Shaping a minibinder against a MarR family regulator

The target is a DNA-binding transcriptional regulator of the MarR family from Pseudonocardiaceae, possibly just one domain of the full protein. The site is mostly helical, a hydrophobic surface interspersed with charged side chains, and a 65-residue minibinder meets it with two helices. All structures and outcomes here are predictions from a structural model, plausible but unverified by experiment.

Target sequence: MYSVGDRFESADVFQLLLAFKRMRSRMQQGMAELGLAPGQEMLLGELWRHDGLSQRELVDRLGVEQSTVAKTVRRLEAGGFVRREPDARDGRVSRVLLADRGRDVRDAVERLWRKVDEEFGAGLDRGERERLVALLAKSFGR

Starting binder: MSKPSFAFILYAILAAIAARYLADYLENNGDDDDGDDDDDLIDELNFLNNQAKYFLRRIAEAAKQ

Predicted structure:
Amino acid sequence: MYSVGDRFESADVFQLLLAFKRMRSRMQQGMAELGLAPGQEMLLGELWRHDGLSQRELVDRLGVEQSTVAKTVRRLEAGGFVRREPDARDGRVSRVLLADRGRDVRDAVERLWRKVDEEFGAGLDRGERERLVALLAKSFGR
Amino acid sequence: MSKPSFAFILYAILAAIAARYLADYLENNGDDDDGDDDDDLIDELNFLNNQAKYFLRRIAEAAKQ
């Protein structure tokens, strides 16, 4: 009978969770410099792949609750990243489109990921990076 | 097209690991239902699960191209 609290303090799990916290913090800092709150980059990412998605389609692609999508869209709209239009074929459907700021920030977000990639891959050659990912995925079932 | 970067994949896996550990913590300590801290942890678990699910889906989609 083992407590999760005891395992949480083990050196191996603790180091993985510290690495995650550090990586997440770097991503959040970089996104904040771009005017993006946590989670907003994921929604913009779907629009960069396919502009004009409905809110229902965003729910399906992001796998989050409809209320979360609605709040995120409202905040992104207030920030100038997106805008909403009724669908030309069905006015009951609301489509979310990139606005100027949402289109303009794409390169900076991609640069942020490359910076994080370099930082968290430092000291590892390509084979070591691939092995690390493979070992973690095997352990987690992916 | 673009393949997921090392950081993208690492983040996805680490988020899933973190979510699993938080879920285990809540399951083993869920007998105390009275704290506002438990609600914050449940919200954090939901956020981590959503991030992990989304990122892993994106990785799987890239692998099918």

Every replacement is in the binder. Each variant is built on and compared with the template, meaning the best design so far.

1. Are phenylalanine 6 to tyrosine, arginine 20 to glutamate, phenylalanine 47 to lysine and arginine 58 to histidine bad news for predicted binding? Yes, it suffers, and the template stays. In the template, Phe6 nestles among the target's Phe120, Leu132 and Val133, Arg20 touches target Phe140, Phe47 leans on target Arg24, and Arg58 pairs with target Glu46. The variant cannot be placed reliably, so its contacts are unknown and no single replacement can be blamed.

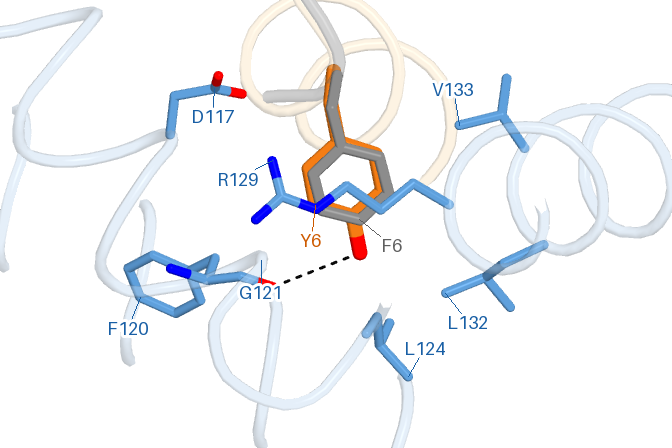
Phenylalanine 6 to tyrosine near target Phe120, Leu132 and Val133, with the old side chain gray, the new one orange and target residues blue. Each close-up shows one of several predicted models, with close polar atoms joined by dashes; the discussion ignores those that don't recur across predictions.

2. If I introduce phenylalanine 8 to tryptophan, does predicted binding go down? No, it holds about steady, and the template is unchanged. Both rings rest against the target's Trp113, so the larger one seems to fit without finding another partner.

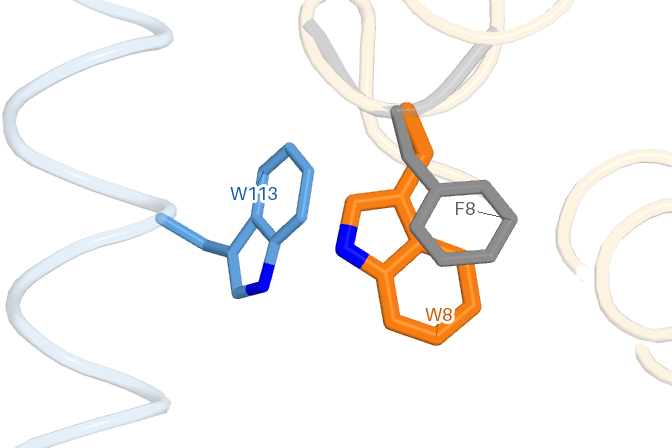
Phenylalanine 8 to tryptophan beside target Trp113.

3. Which way does modelled affinity move with phenylalanine 6 to aspartate, alanine 18 to glutamate, glutamate 44 to aspartate and tyrosine 54 to leucine? Sharply downward, with no dependable docking, and the variant is dropped. Charges replace Phe6 and Ala18, which both lie against hydrophobic target residues. The side chain that pairs with target Arg24 is shortened, and Tyr54's hydroxyl, which bonds to target Glu46, is removed. Any of these could contribute.

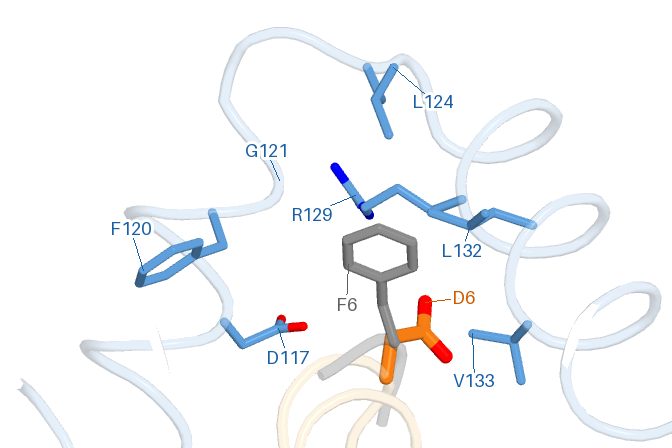
Phenylalanine 6 to aspartate near target Asp117, Phe120, Leu132 and Val133.

4. Is it true that leucine 48 to isoleucine leaves predicted binding unaffected? No, it rises, and this variant becomes the template. On the second helix, Leu48 touches the target's Phe20, while Ile48 keeps that contact and also reaches target Arg24. Branching closer to the backbone may suit this surface better.

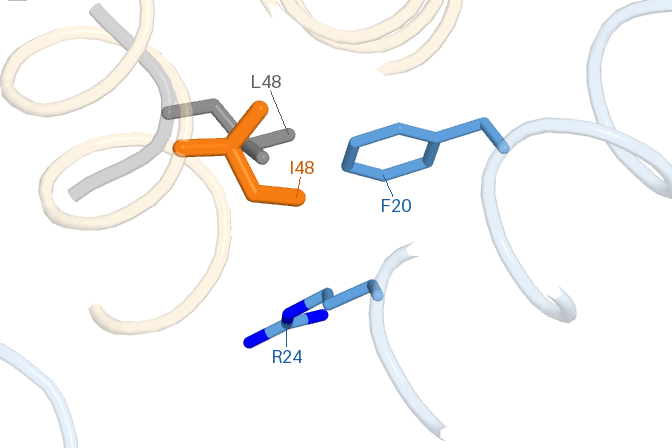
Leucine 48 to isoleucine with target Phe20 and Arg24.

5. Suppose serine 5 to histidine, isoleucine 9 to methionine, leucine 10 to methionine and aspartate 24 to leucine are introduced. What happens to modelled binding? It weakens, so none is kept. His5, in the loop before the first helix, retains a hydrogen bond to target Asp117 and adds one to Glu110. Met9 still touches target Val133, and Met10 extends from target Met23 to Leu132, Val133 and Leu136. Binder position 24 has no lasting contact either way. These added contacts do not explain the decline.

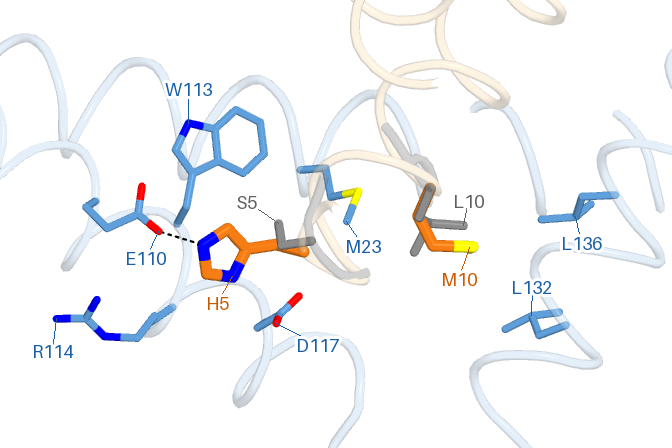
Leucine 10 to methionine and serine 5 to histidine, with target Met23, Glu110, Asp117 and Leu136.

6. Does arginine 57 to glutamate raise predicted binding? It doesn't; it lowers it, and Arg57 stays. From the second helix, arginine hydrogen-bonds to the backbone of the target's Arg61. Glutamate is shorter, cannot donate such a bond and makes no stable contact, which probably accounts for the loss.

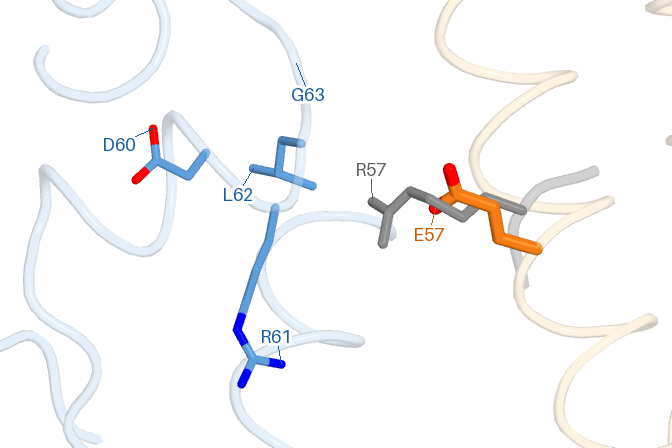
Arginine 57 to glutamate near target Asp60, Arg61 and Leu62.

7. Do alanine 7 to glycine, tyrosine 11 to phenylalanine, leucine 14 to valine and arginine 58 to tyrosine spell trouble for predicted binding? Yes, it suffers badly, and the template stands. Ala7 normally sits against the target's Trp113, Val116 and Asp117, Tyr11 and Leu14 share target Phe20, and Arg58 lies along target Arg49. Glycine may loosen the helix and valine may leave a gap, but the variant's placement is too uncertain to tell.

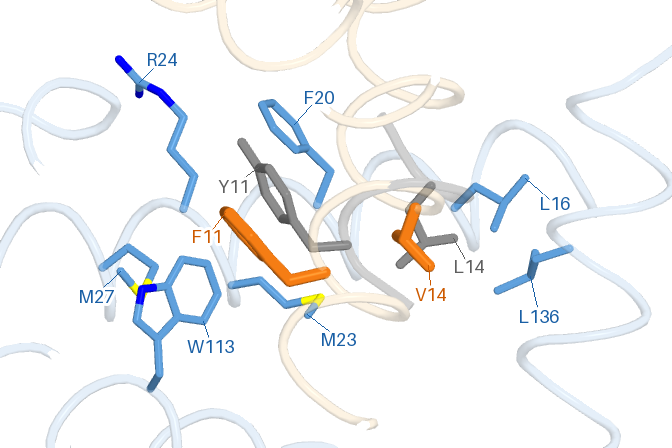
Tyrosine 11 to phenylalanine and leucine 14 to valine, with target Leu16, Phe20, Met23 and Arg24.

8. If I change only leucine 14 to glutamine, does modelled binding fall? Yes, steeply, and the variant is discarded. Midway along the first helix, Leu14 fits against the target's Leu16, Ala19 and Phe20. With glutamine, no credible bound arrangement emerges. This nonpolar patch likely offers an amide nothing to make up for the water it must shed.

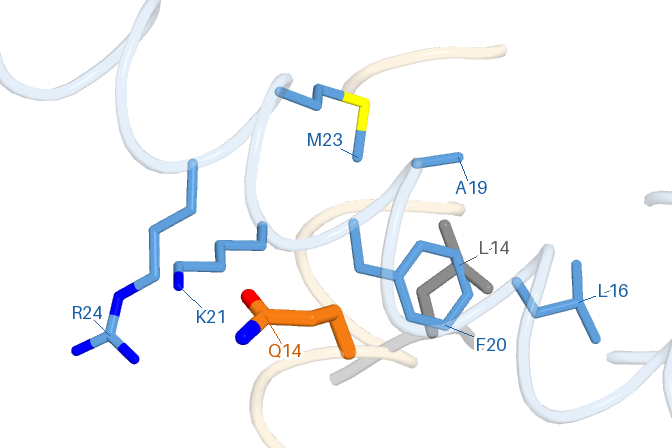
Leucine 14 to glutamine among target Leu16, Ala19 and Phe20.

9. In which direction does predicted affinity move with arginine 20 to glutamate? It stays roughly put, as does the template. Arg20 lies against the target's Phe140 and hydrogen-bonds to its backbone, whereas Glu20 only grazes that residue. Those contacts appear dispensable, which makes this replacement an unlikely sole cause of the decline in variant 1.

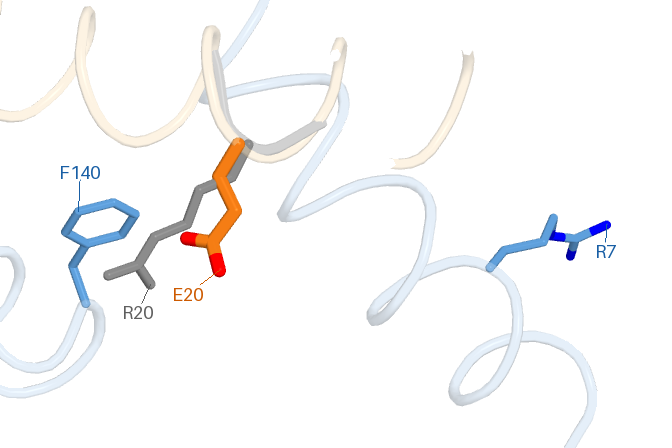
Arginine 20 to glutamate near target Arg7 and Phe140.

10. Would isoleucine 13 to tyrosine, together with arginine 20 to glutamate, leave predicted binding untouched? No, it rises, and both enter the template. Tyr13 keeps isoleucine's contacts with the target's Leu136 and Ala137 and extends to Phe140 and Arg142. Glu20 now forms a salt bridge with target Arg7, although Tyr54 loses a hydrogen bond to the backbone of target Met42. Since Glu20 alone is neutral, the broad tyrosine ring probably drives the gain, perhaps helped by the new charge pair.

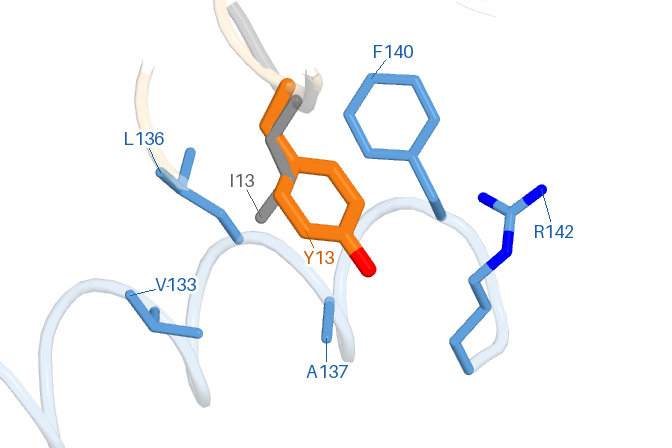
Isoleucine 13 to tyrosine with target Leu136, Ala137, Phe140 and Arg142.

11. Suppose the binder takes tyrosine 11 to glutamate and isoleucine 48 to valine. What becomes of its expected binding? It weakens greatly, and neither is retained. Both original residues cover the target's Phe20 and Arg24, and Tyr11 also touches target Met23. The variant finds no trustworthy fit. Trading a ring for a charge while trimming its neighbor plausibly exposes this patch, though the two effects cannot be separated.

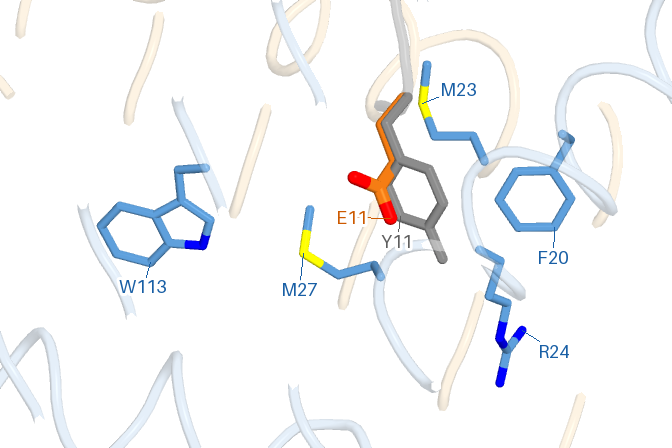
Tyrosine 11 to glutamate near target Phe20, Met23 and Arg24.

12. Do glutamate 44 to valine and arginine 57 to isoleucine raise modelled binding? They don't; they lower it, and the template holds. The salt bridge to target Arg24 and the hydrogen bond to target Arg61's backbone both vanish, and neither hydrophobic substitute settles against the target. Ser5 also loses its bond to target Asp117, and Ile48 its contact with target Arg24. The result agrees with variant 6, though position 44 may share the cost.

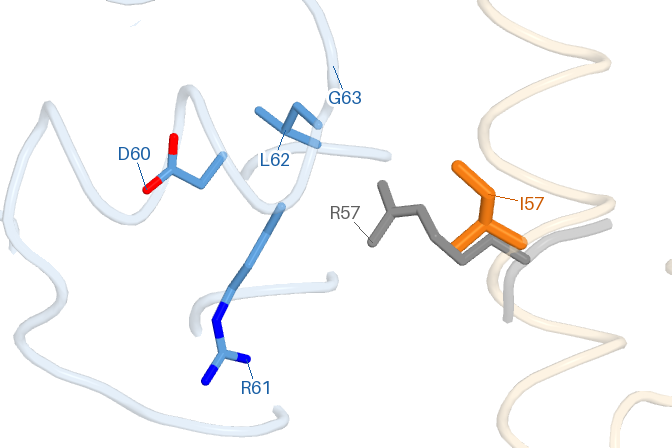
Arginine 57 to isoleucine near target Asp60, Arg61 and Leu62.

13. Are isoleucine 9 to leucine and leucine 56 to tyrosine bad news for expected binding? Yes, it drops a long way, so both are left behind. Leu9 still touches the target's Val133, and Tyr56 merely brushes target Phe140 and Arg142, much as leucine brushes Arg142. Elsewhere, Ser5 loses its bond to target Asp117 and Ile17 parts from target Phe8. Such modest changes do not readily explain so large a fall.

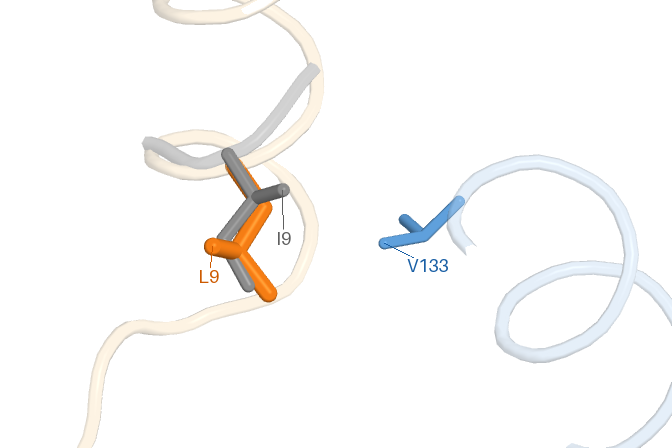
Isoleucine 9 to leucine beside target Val133.

14. If I introduce alanine 18 to tryptophan, does predicted binding go down? Yes, it drops, and Ala18 remains. Alanine touches the target's Phe20, and tryptophan adds target Leu17. Meanwhile Phe6 gains contact with target Phe120 and Ser5 loses its bond to target Asp117. These distant changes suggest that the bulky ring shifts the first helix.

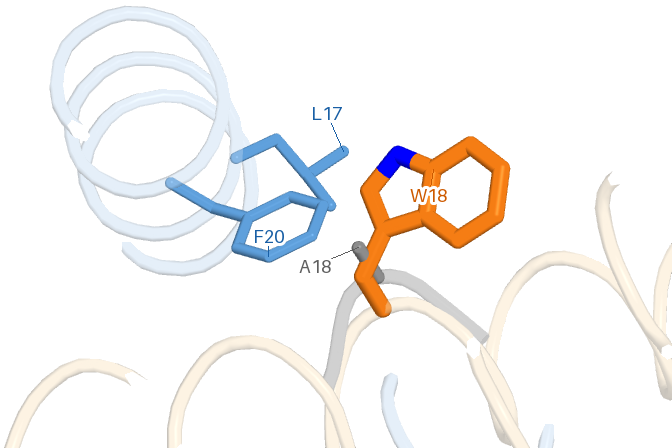
Alanine 18 to tryptophan with target Leu17 and Phe20.

15. Where does computed affinity go with leucine 10 to isoleucine? Essentially nowhere, and the template keeps leucine. Ile10 preserves the contact with target Met23 and adds Leu132, Val133 and Leu136. As with methionine in variant 5, touching more of this hydrophobic surface brings no evident benefit.

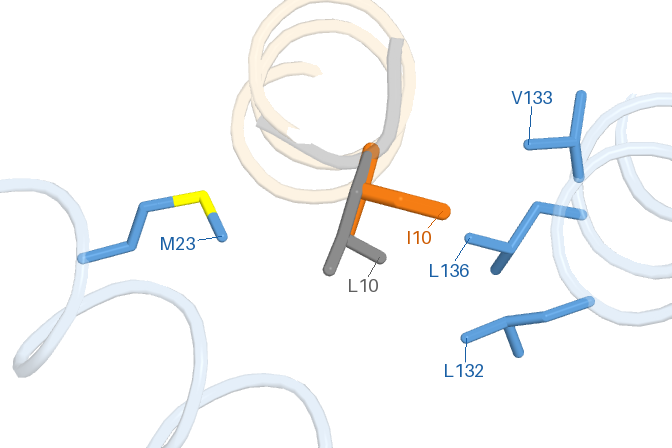
Leucine 10 to isoleucine among target Met23, Leu132, Val133 and Leu136.

16. Is it true that alanine 16 to leucine leaves predicted binding unaffected? Yes, more or less, and it is not carried forward. Either side chain touches only the target's Phe140. This spot on the first helix seems to have room for extra bulk but little use for it.

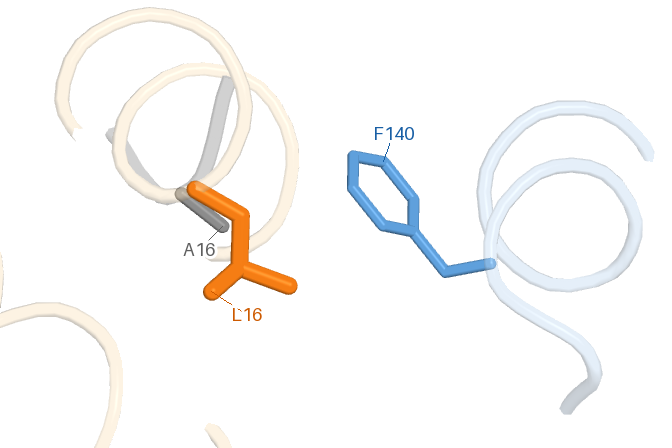
Alanine 16 to leucine beside target Phe140.

17. Suppose phenylalanine 8 to tryptophan, isoleucine 9 to glutamine, alanine 15 to serine and phenylalanine 55 to methionine arrive together. What happens to modelled binding? It improves, and all four join the template. Each keeps its target partners: Trp113 for Trp8, Val133 for Gln9, Phe20 for Ser15, and Met42 and Trp113 for Met55. Ile48 even loses contact with target Arg24. The contacts do not explain the gain, and no one replacement earns the credit, with Trp8 neutral by itself in variant 2.

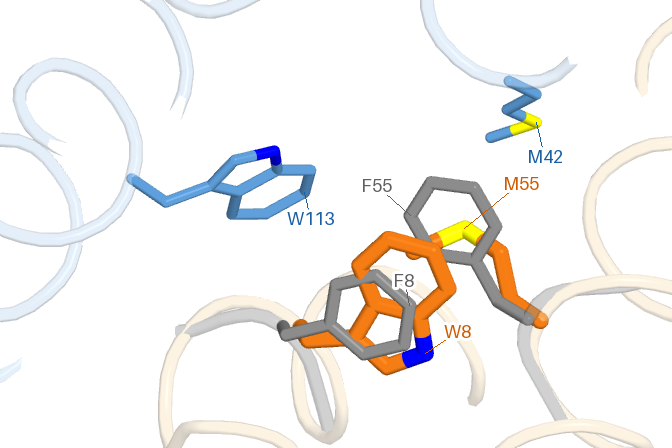
Phenylalanine 55 to methionine and phenylalanine 8 to tryptophan, with target Met42 and Trp113.

18. Does alanine 18 to asparagine raise expected binding? It doesn't; it lowers it, and alanine is kept. Like tryptophan, Asn18 reaches beyond target Phe20 to Leu17. Tyr13 picks up target Val133, but Ile17 leaves target Phe8 and Glu20 loses its salt bridge to target Arg7. With both an aromatic and a polar substitute faring worse, size is the likely problem.

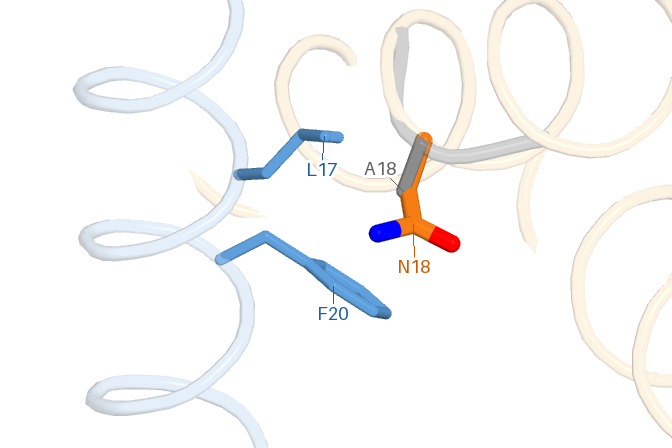
Alanine 18 to asparagine with target Leu17 and Phe20.

19. Is tyrosine 11 to phenylalanine bad news for predicted binding? No, it is about neutral, and the template keeps tyrosine. The ring still covers the target's Phe20, Met23 and Arg24, losing only Met27. The hydroxyl therefore seems optional, and the drop in variant 7 more likely involves its other replacements.

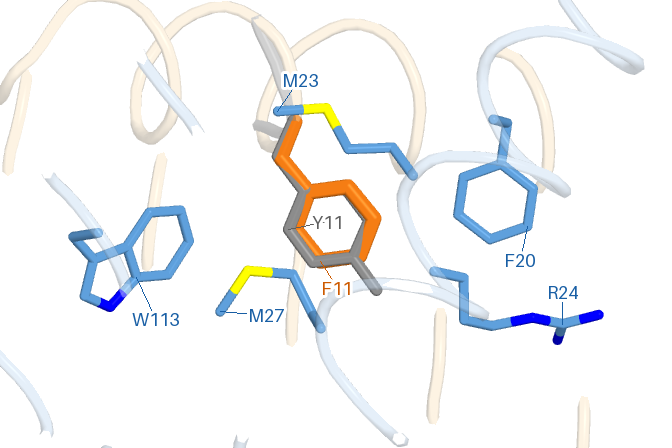
Tyrosine 11 to phenylalanine near target Phe20, Met23, Arg24 and Met27.

The best design overall is variant 17, which carries Trp8, Gln9, Tyr13, Ser15, Glu20, Ile48 and Met55. It is predicted to bind far better than the starting binder, and its interface is modelled with confidence.

Final binder: MSKPSFAWQLYAYLSAIAAEYLADYLENNGDDDDGDDDDDLIDELNFINNQAKYMLRRIAEAAKQ

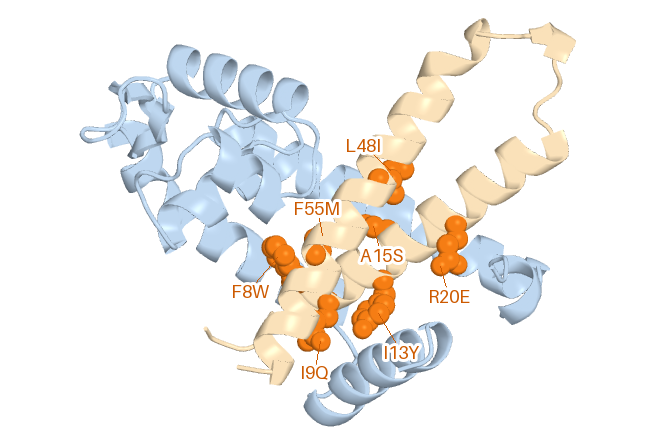
The whole final complex, with the target pale blue, the binder pale orange and side chains that differ from the start as orange spheres.

For this target, the predictions favor a hydrophobic core around its Phe20, built from a leucine at binder position 14, an aromatic ring at 11, a small alanine at 18 and an isoleucine at 48. They also favor tyrosine at 13, over target Leu136, Ala137 and Phe140, in company with Glu20 facing target Arg7. Phe6 and Ala7 seat the start of the first helix near target Asp117, though their replacements are tested only in groups.

On the second helix, the predictions favor Arg57 as a hydrogen-bond donor to the target's backbone. The final model also pairs binder Glu44 with target Arg24, binder Tyr54 and Arg58 with target Glu46, and binder Glu61 with target Arg49, none tested in isolation. Binder positions 8, 10 and 16 tolerate the hydrophobic alternatives tried singly. The changes to avoid, by these predictions, are a polar side chain at 14, extra bulk at 18, loss of the donor at 57, and probably a charge at 6 or 11.